Q: The target is a bacterial DUF3764 domain-containing protein: METHVLTFTITKSFSDWAKVYDESLPFQKTLGITSLFRGVSKDDPSKVCAVMQAMPGVLEQFIADNTDMIASSGHVLESTLTQVFIDS

The starting design is a 70-residue minibinder: SEELSEEEAFEILRRLYRRLSPEDKSERSFVKLAYRIVKKAFRRGDEEMIRESHEIVRRFRAKIEELLDQ

Predicted structure:
């Protein structure tokens, strides 16, 4: 089980981005992805942090399979920085 | 009934996709994702994943029908 902390830039409002993100959560849950957090930077309204948990490779595959949906949310894919953490 | 066959689920998703315009990019992408999930669930024979996939199809159908003009 891995915890992924993602930061990225959005081209839409946080509200508009979050609408698409939240809509995707039942799909993600079915694929084994759990959302822990989503929020916008206090200092930069275009910067978002999302925290998710999944088994190795699962989130990467979801992103690779759904680039059109993710881009349509305003998520700038090339801006994505990821840190991956494990419990042990 | 509440349970869908694989073909019934695909038919629902196919009809929803045809009703969406090219401008509905997010919704079209979600229909494609739902299709992949249904296909995966039935290929694995995973009862819980199949049930979850049907719930996704039902919720998404309701959302799309609300969005579209009748």
């Amino acid at each position: 089980m891995e915890t992924h902390v993602l930061t990225f830039t959005i081209t839409k409002s946080f509200s508009d981005w979050a609408k698409v993100y939240d809509e995707s959560l039942p799909f993600q849950k079915t694929l084994g992805i759990t959302s822990l957090f989503r929020g916008v930077s206090k200092d930069d309204p275009s910067k978002v942090c999302a925290v998710m948990q999944a088994m190795p490779g699962v989130l990467e595959q979801f992103i690779a399979d759904n680039t059109d949906m993710i881009a349509s949310s305003g998520h700038v894919l090339e801006s994505t920085l990821t840190q991956v953490f494990i419990d042990s | 009934s509440e349970e869908l066959s694989e073909e019934e689920a695909f038919e629902i998703l196919r009809r929803l996709y045809r009703r969406l315009s090219p401008e509905d990019k997010s919704e079209r992408s979600f229909v494609k994702l739902a299709y992949r999930i249904v296909k995966k669930a039935f290929r694995r024979g995973d009862e819980e994943m199949i049930r979850e996939s049907h719930e996704i199809v039902r919720r998404f159908r309701a959302k799309i029908e609300e969005l579209l003009d009748q």

How does it sit on the target?

A: Its second and third helices lie against a helical patch. On helix 2, binder S29, F30, L33 and I37 cover a largely nonpolar surface that includes target F27, F62 and M69, while binder R36 forms hydrogen bonds nearby. On helix 3, binder M49, E52 and I56 gather around target T30, and binder K63 pairs with target E23. All structures and outcomes here are predictions, with no measurements behind them. Each variant mutates the best binder so far, called the template.

Q: Binder S26, on helix 2, only grazes target V20 and S72. How should S26L rank against the starting design?

A: Far above it in predicted binding, so it becomes the template. The leucine packs against target V20, and binder L33 gains contact with target M69. Replacing a small polar side chain probably extends the hydrophobic interface.

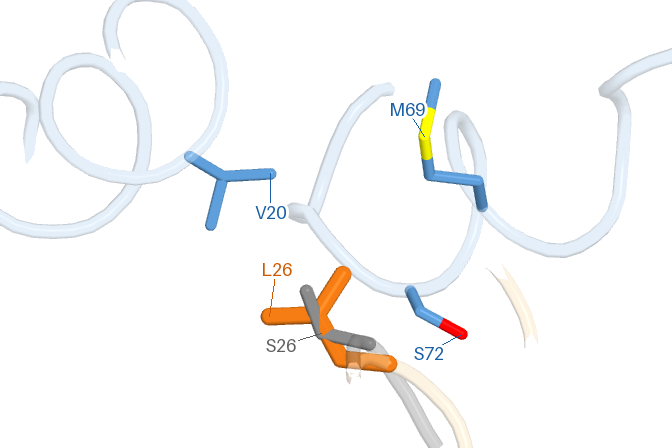
S26L is shown with target V20, M69 and S72, with the old side chain gray, the new one orange and target residues blue. The close-ups each come from a single predicted structure, whose polar contacts are dashed; a bond that most other predictions lack is treated as absent in the text.

Q: Binder R36 hydrogen-bonds to target N66 and the D65 backbone, binder I37 rests on target F27, T30 and L31, and binder E52 meets target T30. Does R36I/I37H/E52R outperform the template?

A: No, it is predicted to underperform badly, and no reliable pose emerges. Isoleucine cannot make arginine's side-chain hydrogen bonds, histidine brings polarity to a greasy patch, and position 52 reverses charge. Any of these could contribute.

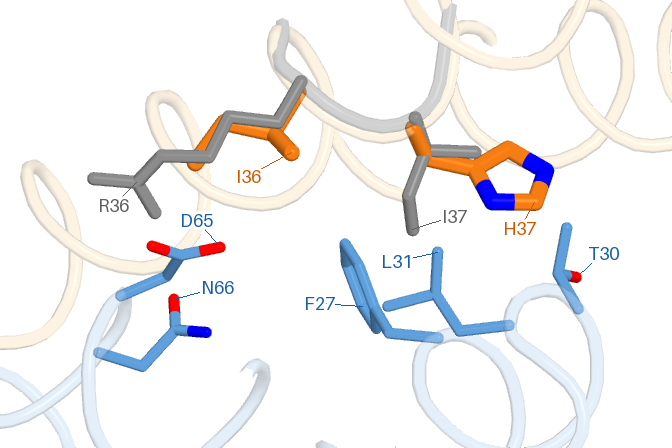
I37H and R36I are overlaid on the template's pose beside target F27, T30, L31, D65 and N66.

Q: Binder A34, on helix 2, lightly brushes target F27. Is A34L harmful or helpful?

A: Very harmful, by prediction. The binder cannot be placed with confidence. There may be too little room for leucine beside target F27.

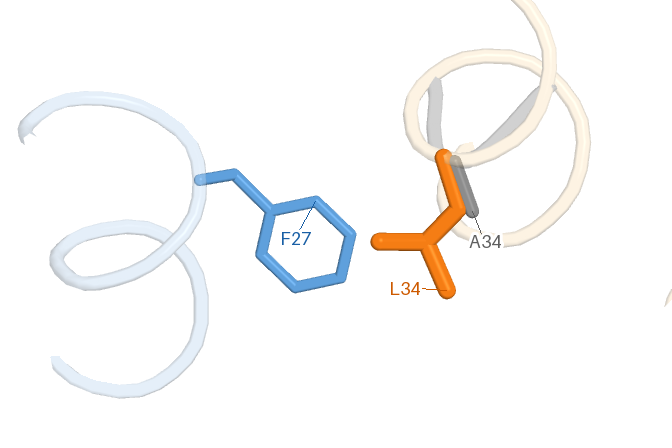
A34L is overlaid on the template's pose beside target F27.

Q: Binder F30, on helix 2, nestles among target V20, E23, S24, F27 and M69. Should I expect F30A to boost binding?

A: No, expect a steep decline. The modelled pose is uncertain, but a methyl group presumably leaves empty much of the space that the ring fills.

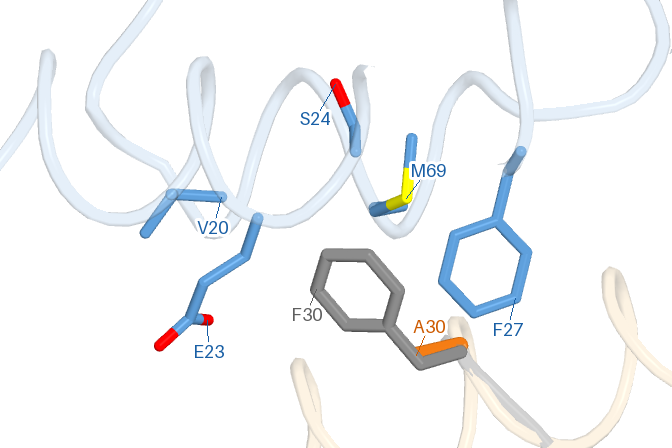
F30A is overlaid on the template's pose among target V20, E23, S24, F27 and M69.

Q: On helix 2, binder K25 skims target S72, binder K40 skims target L31, and binder R36 bonds to target D65 and N66. Is K25R/R36G/K40R harmful or helpful to the complex?

A: Strongly harmful in the prediction, with no dependable pose. The lysine swaps conserve charge, so R36G is the likeliest suspect: glycine removes the hydrogen-bonding side chain and tends to loosen helices. Its effect is not isolated, though.

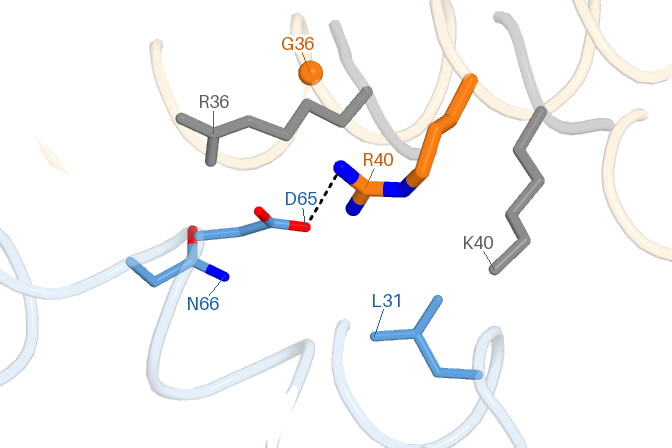
R36G and K40R appear with target L31, D65 and N66.

Q: Binder D24, in a loop, has no lasting target contact, binder A34 brushes target F27, and binder K63 forms a salt bridge with target E23. Where does D24Y/A34M/K63E rank?

A: Far below the template in predicted binding, and its placement is unresolved. Methionine may crowd position 34, as leucine seems to, and the new glutamate may repel target E23. The three effects cannot be separated here.

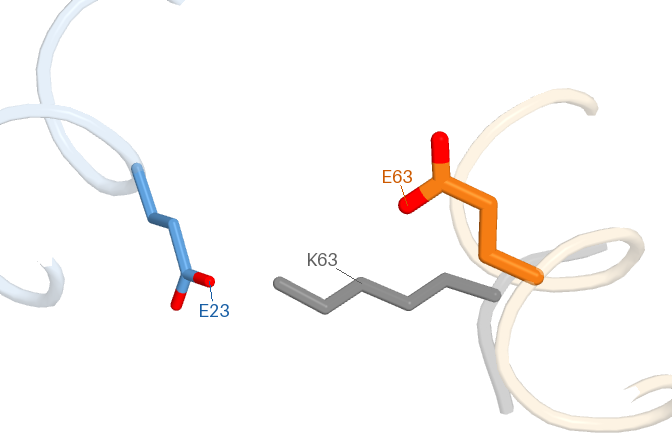
K63E is overlaid on the template's pose beside target E23.

Q: Binder F60, on helix 3, just reaches target F27. Does F60M outperform the template?

A: Yes, it is predicted to bind better and becomes the template. Methionine also touches target F27 only lightly, so the contacts do not explain the gain. A flexible side chain may fit this spot more easily.

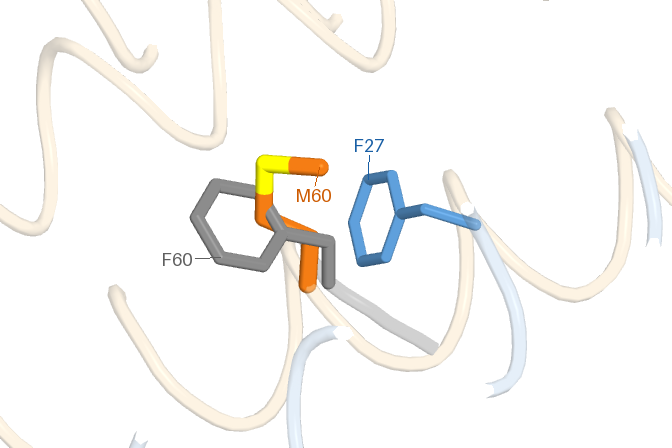
F60M appears with target F27.

Q: Binder F10, on helix 1, makes no consistent contact with the target. Is F10L harmful or helpful?

A: Helpful, the predictions suggest, and it is carried forward. Leucine makes no consistent contact either, so any benefit is presumably indirect, perhaps through the binder's own packing.

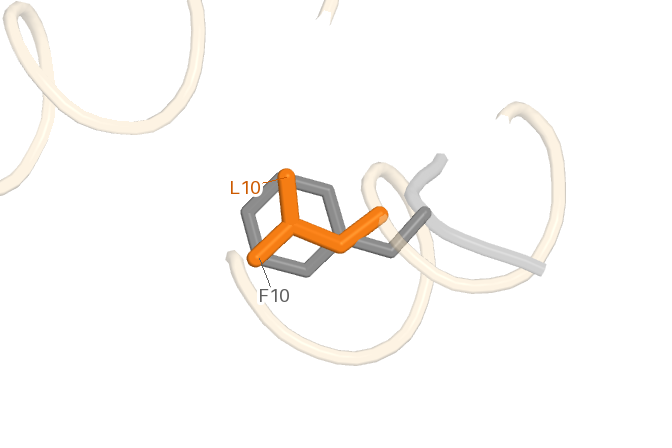
F10L is shown with no target residue close enough to draw.

Q: Binder R15, also on helix 1, lies off the interface. Should I expect R15E to boost binding?

A: No, expect about the same binding, so the template keeps R15. Glutamate also stays clear of the target, which probably explains why the charge reversal matters little.

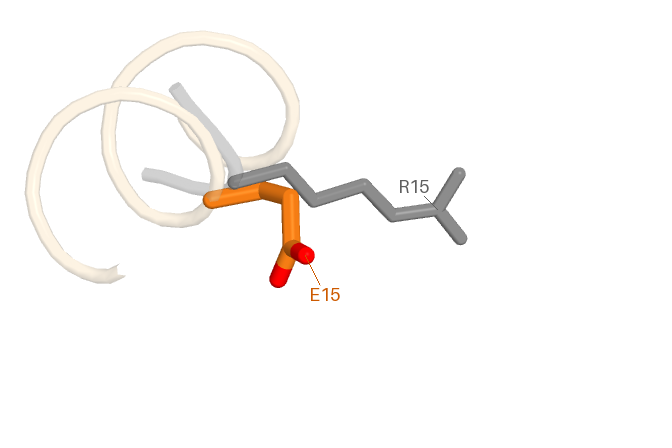
R15E is shown with no target residue in drawing range.

Q: Binder L33 lies against target F27, F62 and M69, binder R36 bonds to target D65 and N66, and binder I37 contacts target F27 and L31. Does L33Y/R36Y/I37L harm or help the complex?

A: It is predicted to harm it, and the pose shifts. Binder Y33 meets target L31, F62, D65 and N66, binder Y36 leans on target D65 without the hydrogen bonds, and binder L37 hardly reaches target L31. Binder L26 slides onto target E23, S24 and F27. Both it and binder F30 lose target V20, and binder S29 loses target M69. The bulky rings may push helix 2 out of position.

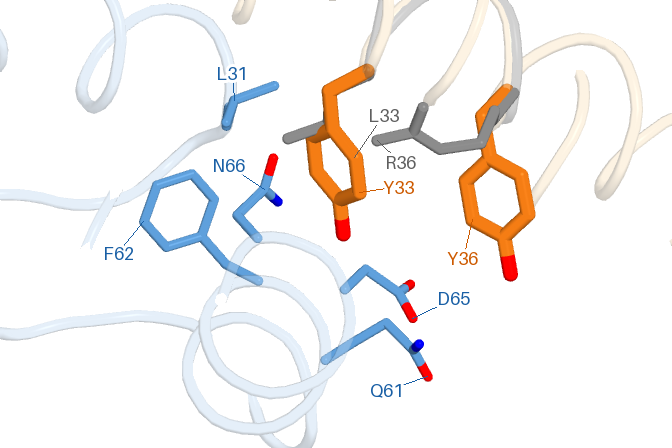
L33Y and R36Y appear with target L31, Q61, F62, D65 and N66, with the template overlaid on the variant's pose.

Q: Binder D24 in the loop and D69 on helix 3 have no regular target contact, while binder M60 packs against target F27 in the current template. How does D24Y/M60L/D69A rank?

A: Above the template in predicted binding, so all three mutations are kept. Binder Y24 and A69 remain off the interface, and binder L60 only grazes target F27. The contacts offer no explanation, and no single mutation can take the credit.

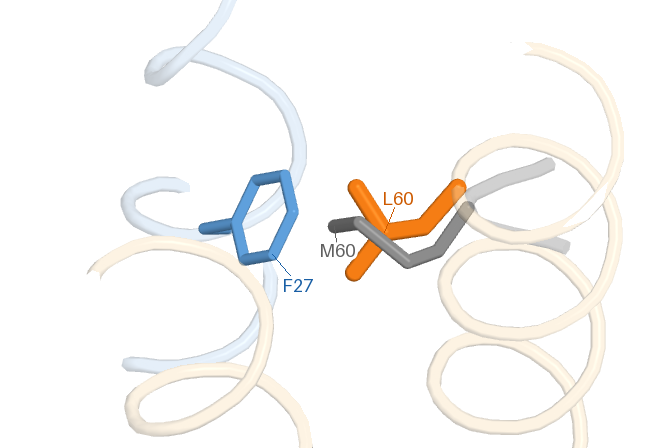
M60L appears with target F27.

Q: Binder L33 covers target F27, F62 and M69, binder I37 meets target F27 and L31, and binder M49 rests on target T30. Does L33I/I37V/M49S outperform the template?

A: No, its predicted binding is far poorer, with no trustworthy pose. Isoleucine branches closer to the backbone than leucine, and valine and serine shorten their side chains. Together they probably spoil a close hydrophobic fit.

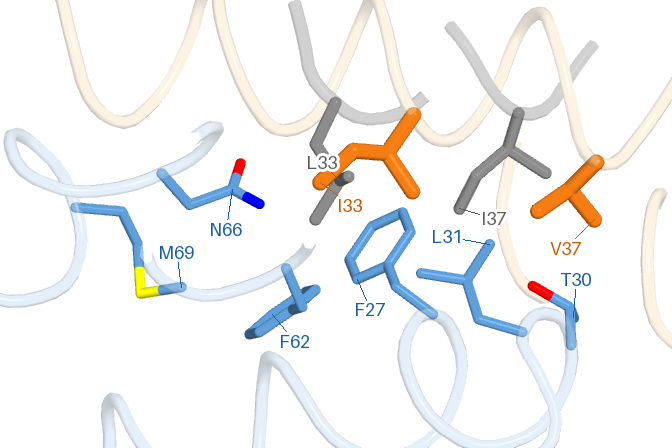
L33I and I37V appear with target F27, T30, L31, F62, N66 and M69.

Q: Binder F30 still sits among target V20, E23, S24, F27 and M69. Is F30A harmful or helpful on this template?

A: Very harmful again, by prediction. The binder adopts a different pose, with the alanine against target F27 and L31. The mutations gained in between apparently cannot make up for the missing ring.

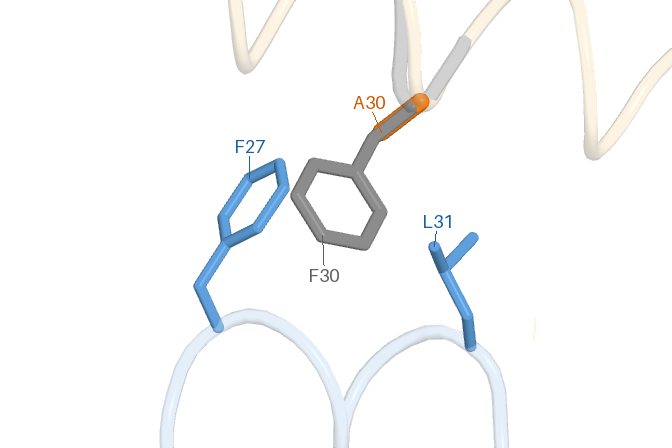
F30A appears with target F27 and L31, with the template overlaid on the variant's pose.

Q: Binder R59, on helix 3, makes glancing contact with target P26. Should I expect a boost from R59V?

A: No, expect little change, and the template stays. Valine has no stable target contact, and binder K63 loses its packing against target E23. Position 59 seems too peripheral to matter much.

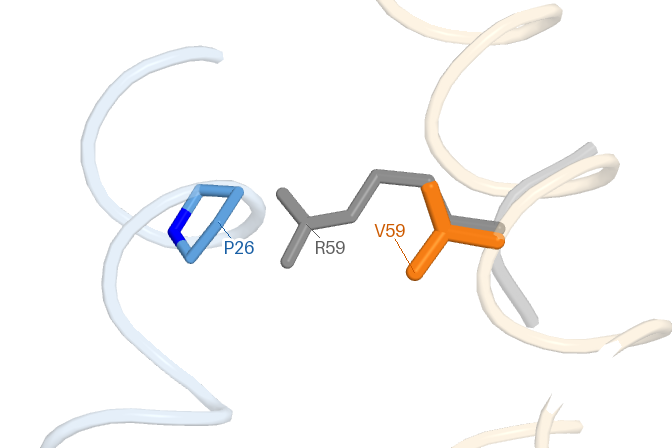
R59V appears with target P26.

Q: Binder A34 still only brushes target F27. Is A34L harmful or helpful to the present complex?

A: Severely harmful in the prediction, once more without a reliable pose. Every variant that enlarges this residue fares poorly, which suggests that its small size matters more than its faint contact.

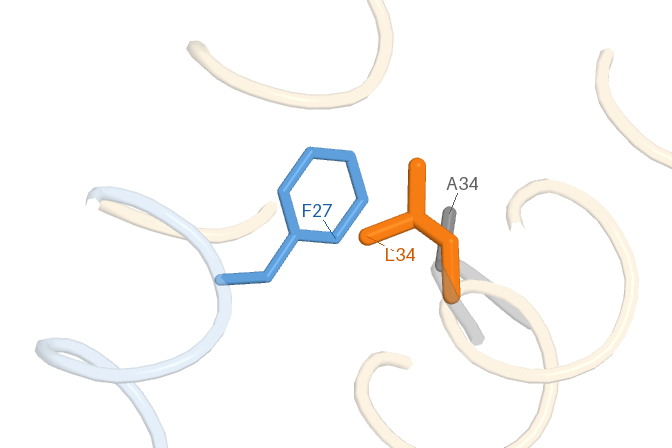
A34L is laid onto the current template's pose beside target F27.

Q: F30D puts aspartate where the binder's ring meets target V20, E23, S24, F27 and M69. How should it rank?

A: Far below the template in computed binding, with no convincing placement. Like alanine, aspartate gives up the ring's packing, and it would probably also bury a negative charge near target E23.

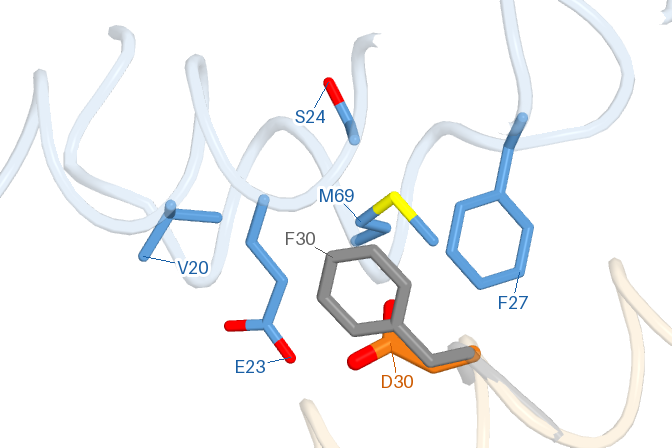
F30D is overlaid on the template's pose among target V20, E23, S24, F27 and M69.

Q: Binder I56, on helix 3, presses against target F27 and T30. Does I56P outperform the template?

A: No, it is predicted to underperform. Proline contacts target P26 and F27, and binder A34 and L60 settle against target F27, but binder E52 loses its hydrogen bond to target T30. Proline lacks a backbone NH and may distort helix 3.

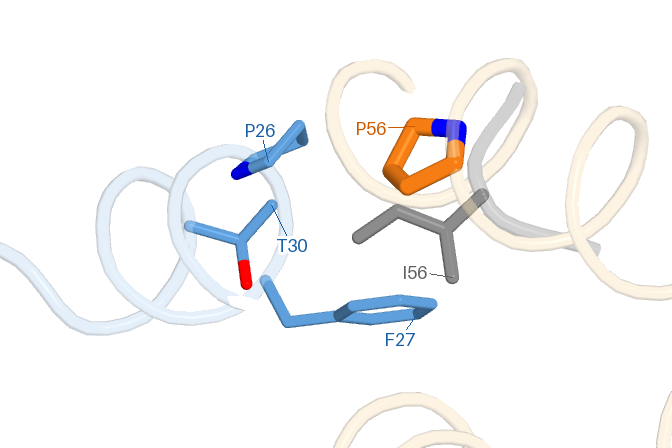
I56P appears with target P26, F27 and T30.

Q: Which design ranks best overall?

A: The one carrying F10L/D24Y/S26L/F60L/D69A: SEELSEEEALEILRRLYRRLSPEYKLERSFVKLAYRIVKKAFRRGDEEMIRESHEIVRRLRAKIEELLAQ

Its predicted binding is far better than that of the starting design, and its interface is modelled with confidence.

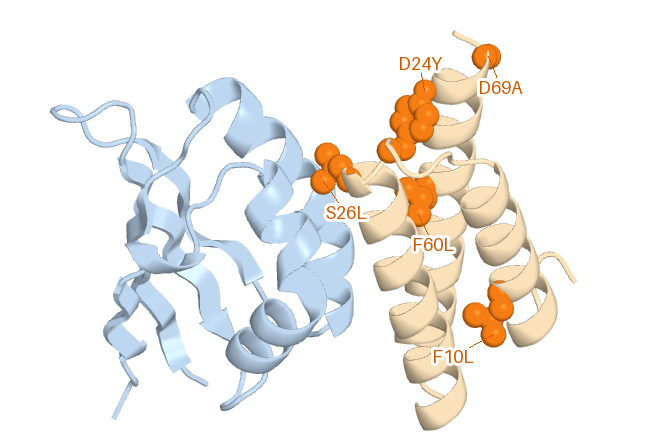
The whole complex shows the target in pale blue and the binder in pale orange, with side chains that differ from the start as orange spheres.

Q: What does this target want from a binder?

A: The predictions favor a closely fitted hydrophobic face on helix 2. That means leucine at binder position 26 against target V20, phenylalanine at 30 among target V20, F27 and M69, and a small alanine at 34. They also favor keeping binder L33 and I37 around target F27, and binder R36 for hydrogen bonds to target D65 and N66, although that evidence comes from combined mutations.

On helix 3, the favored design keeps binder I56 against target F27 and T30, binder M49 and E52 at target T30, and the positive binder K63 opposite target E23. Methionine or leucine suits binder position 60, and leucine suits position 10, for reasons the contacts leave open.

The predictions argue against a small or charged residue at binder position 30, bulk at 34, proline at 56, and reshaping several of the main contact residues at once.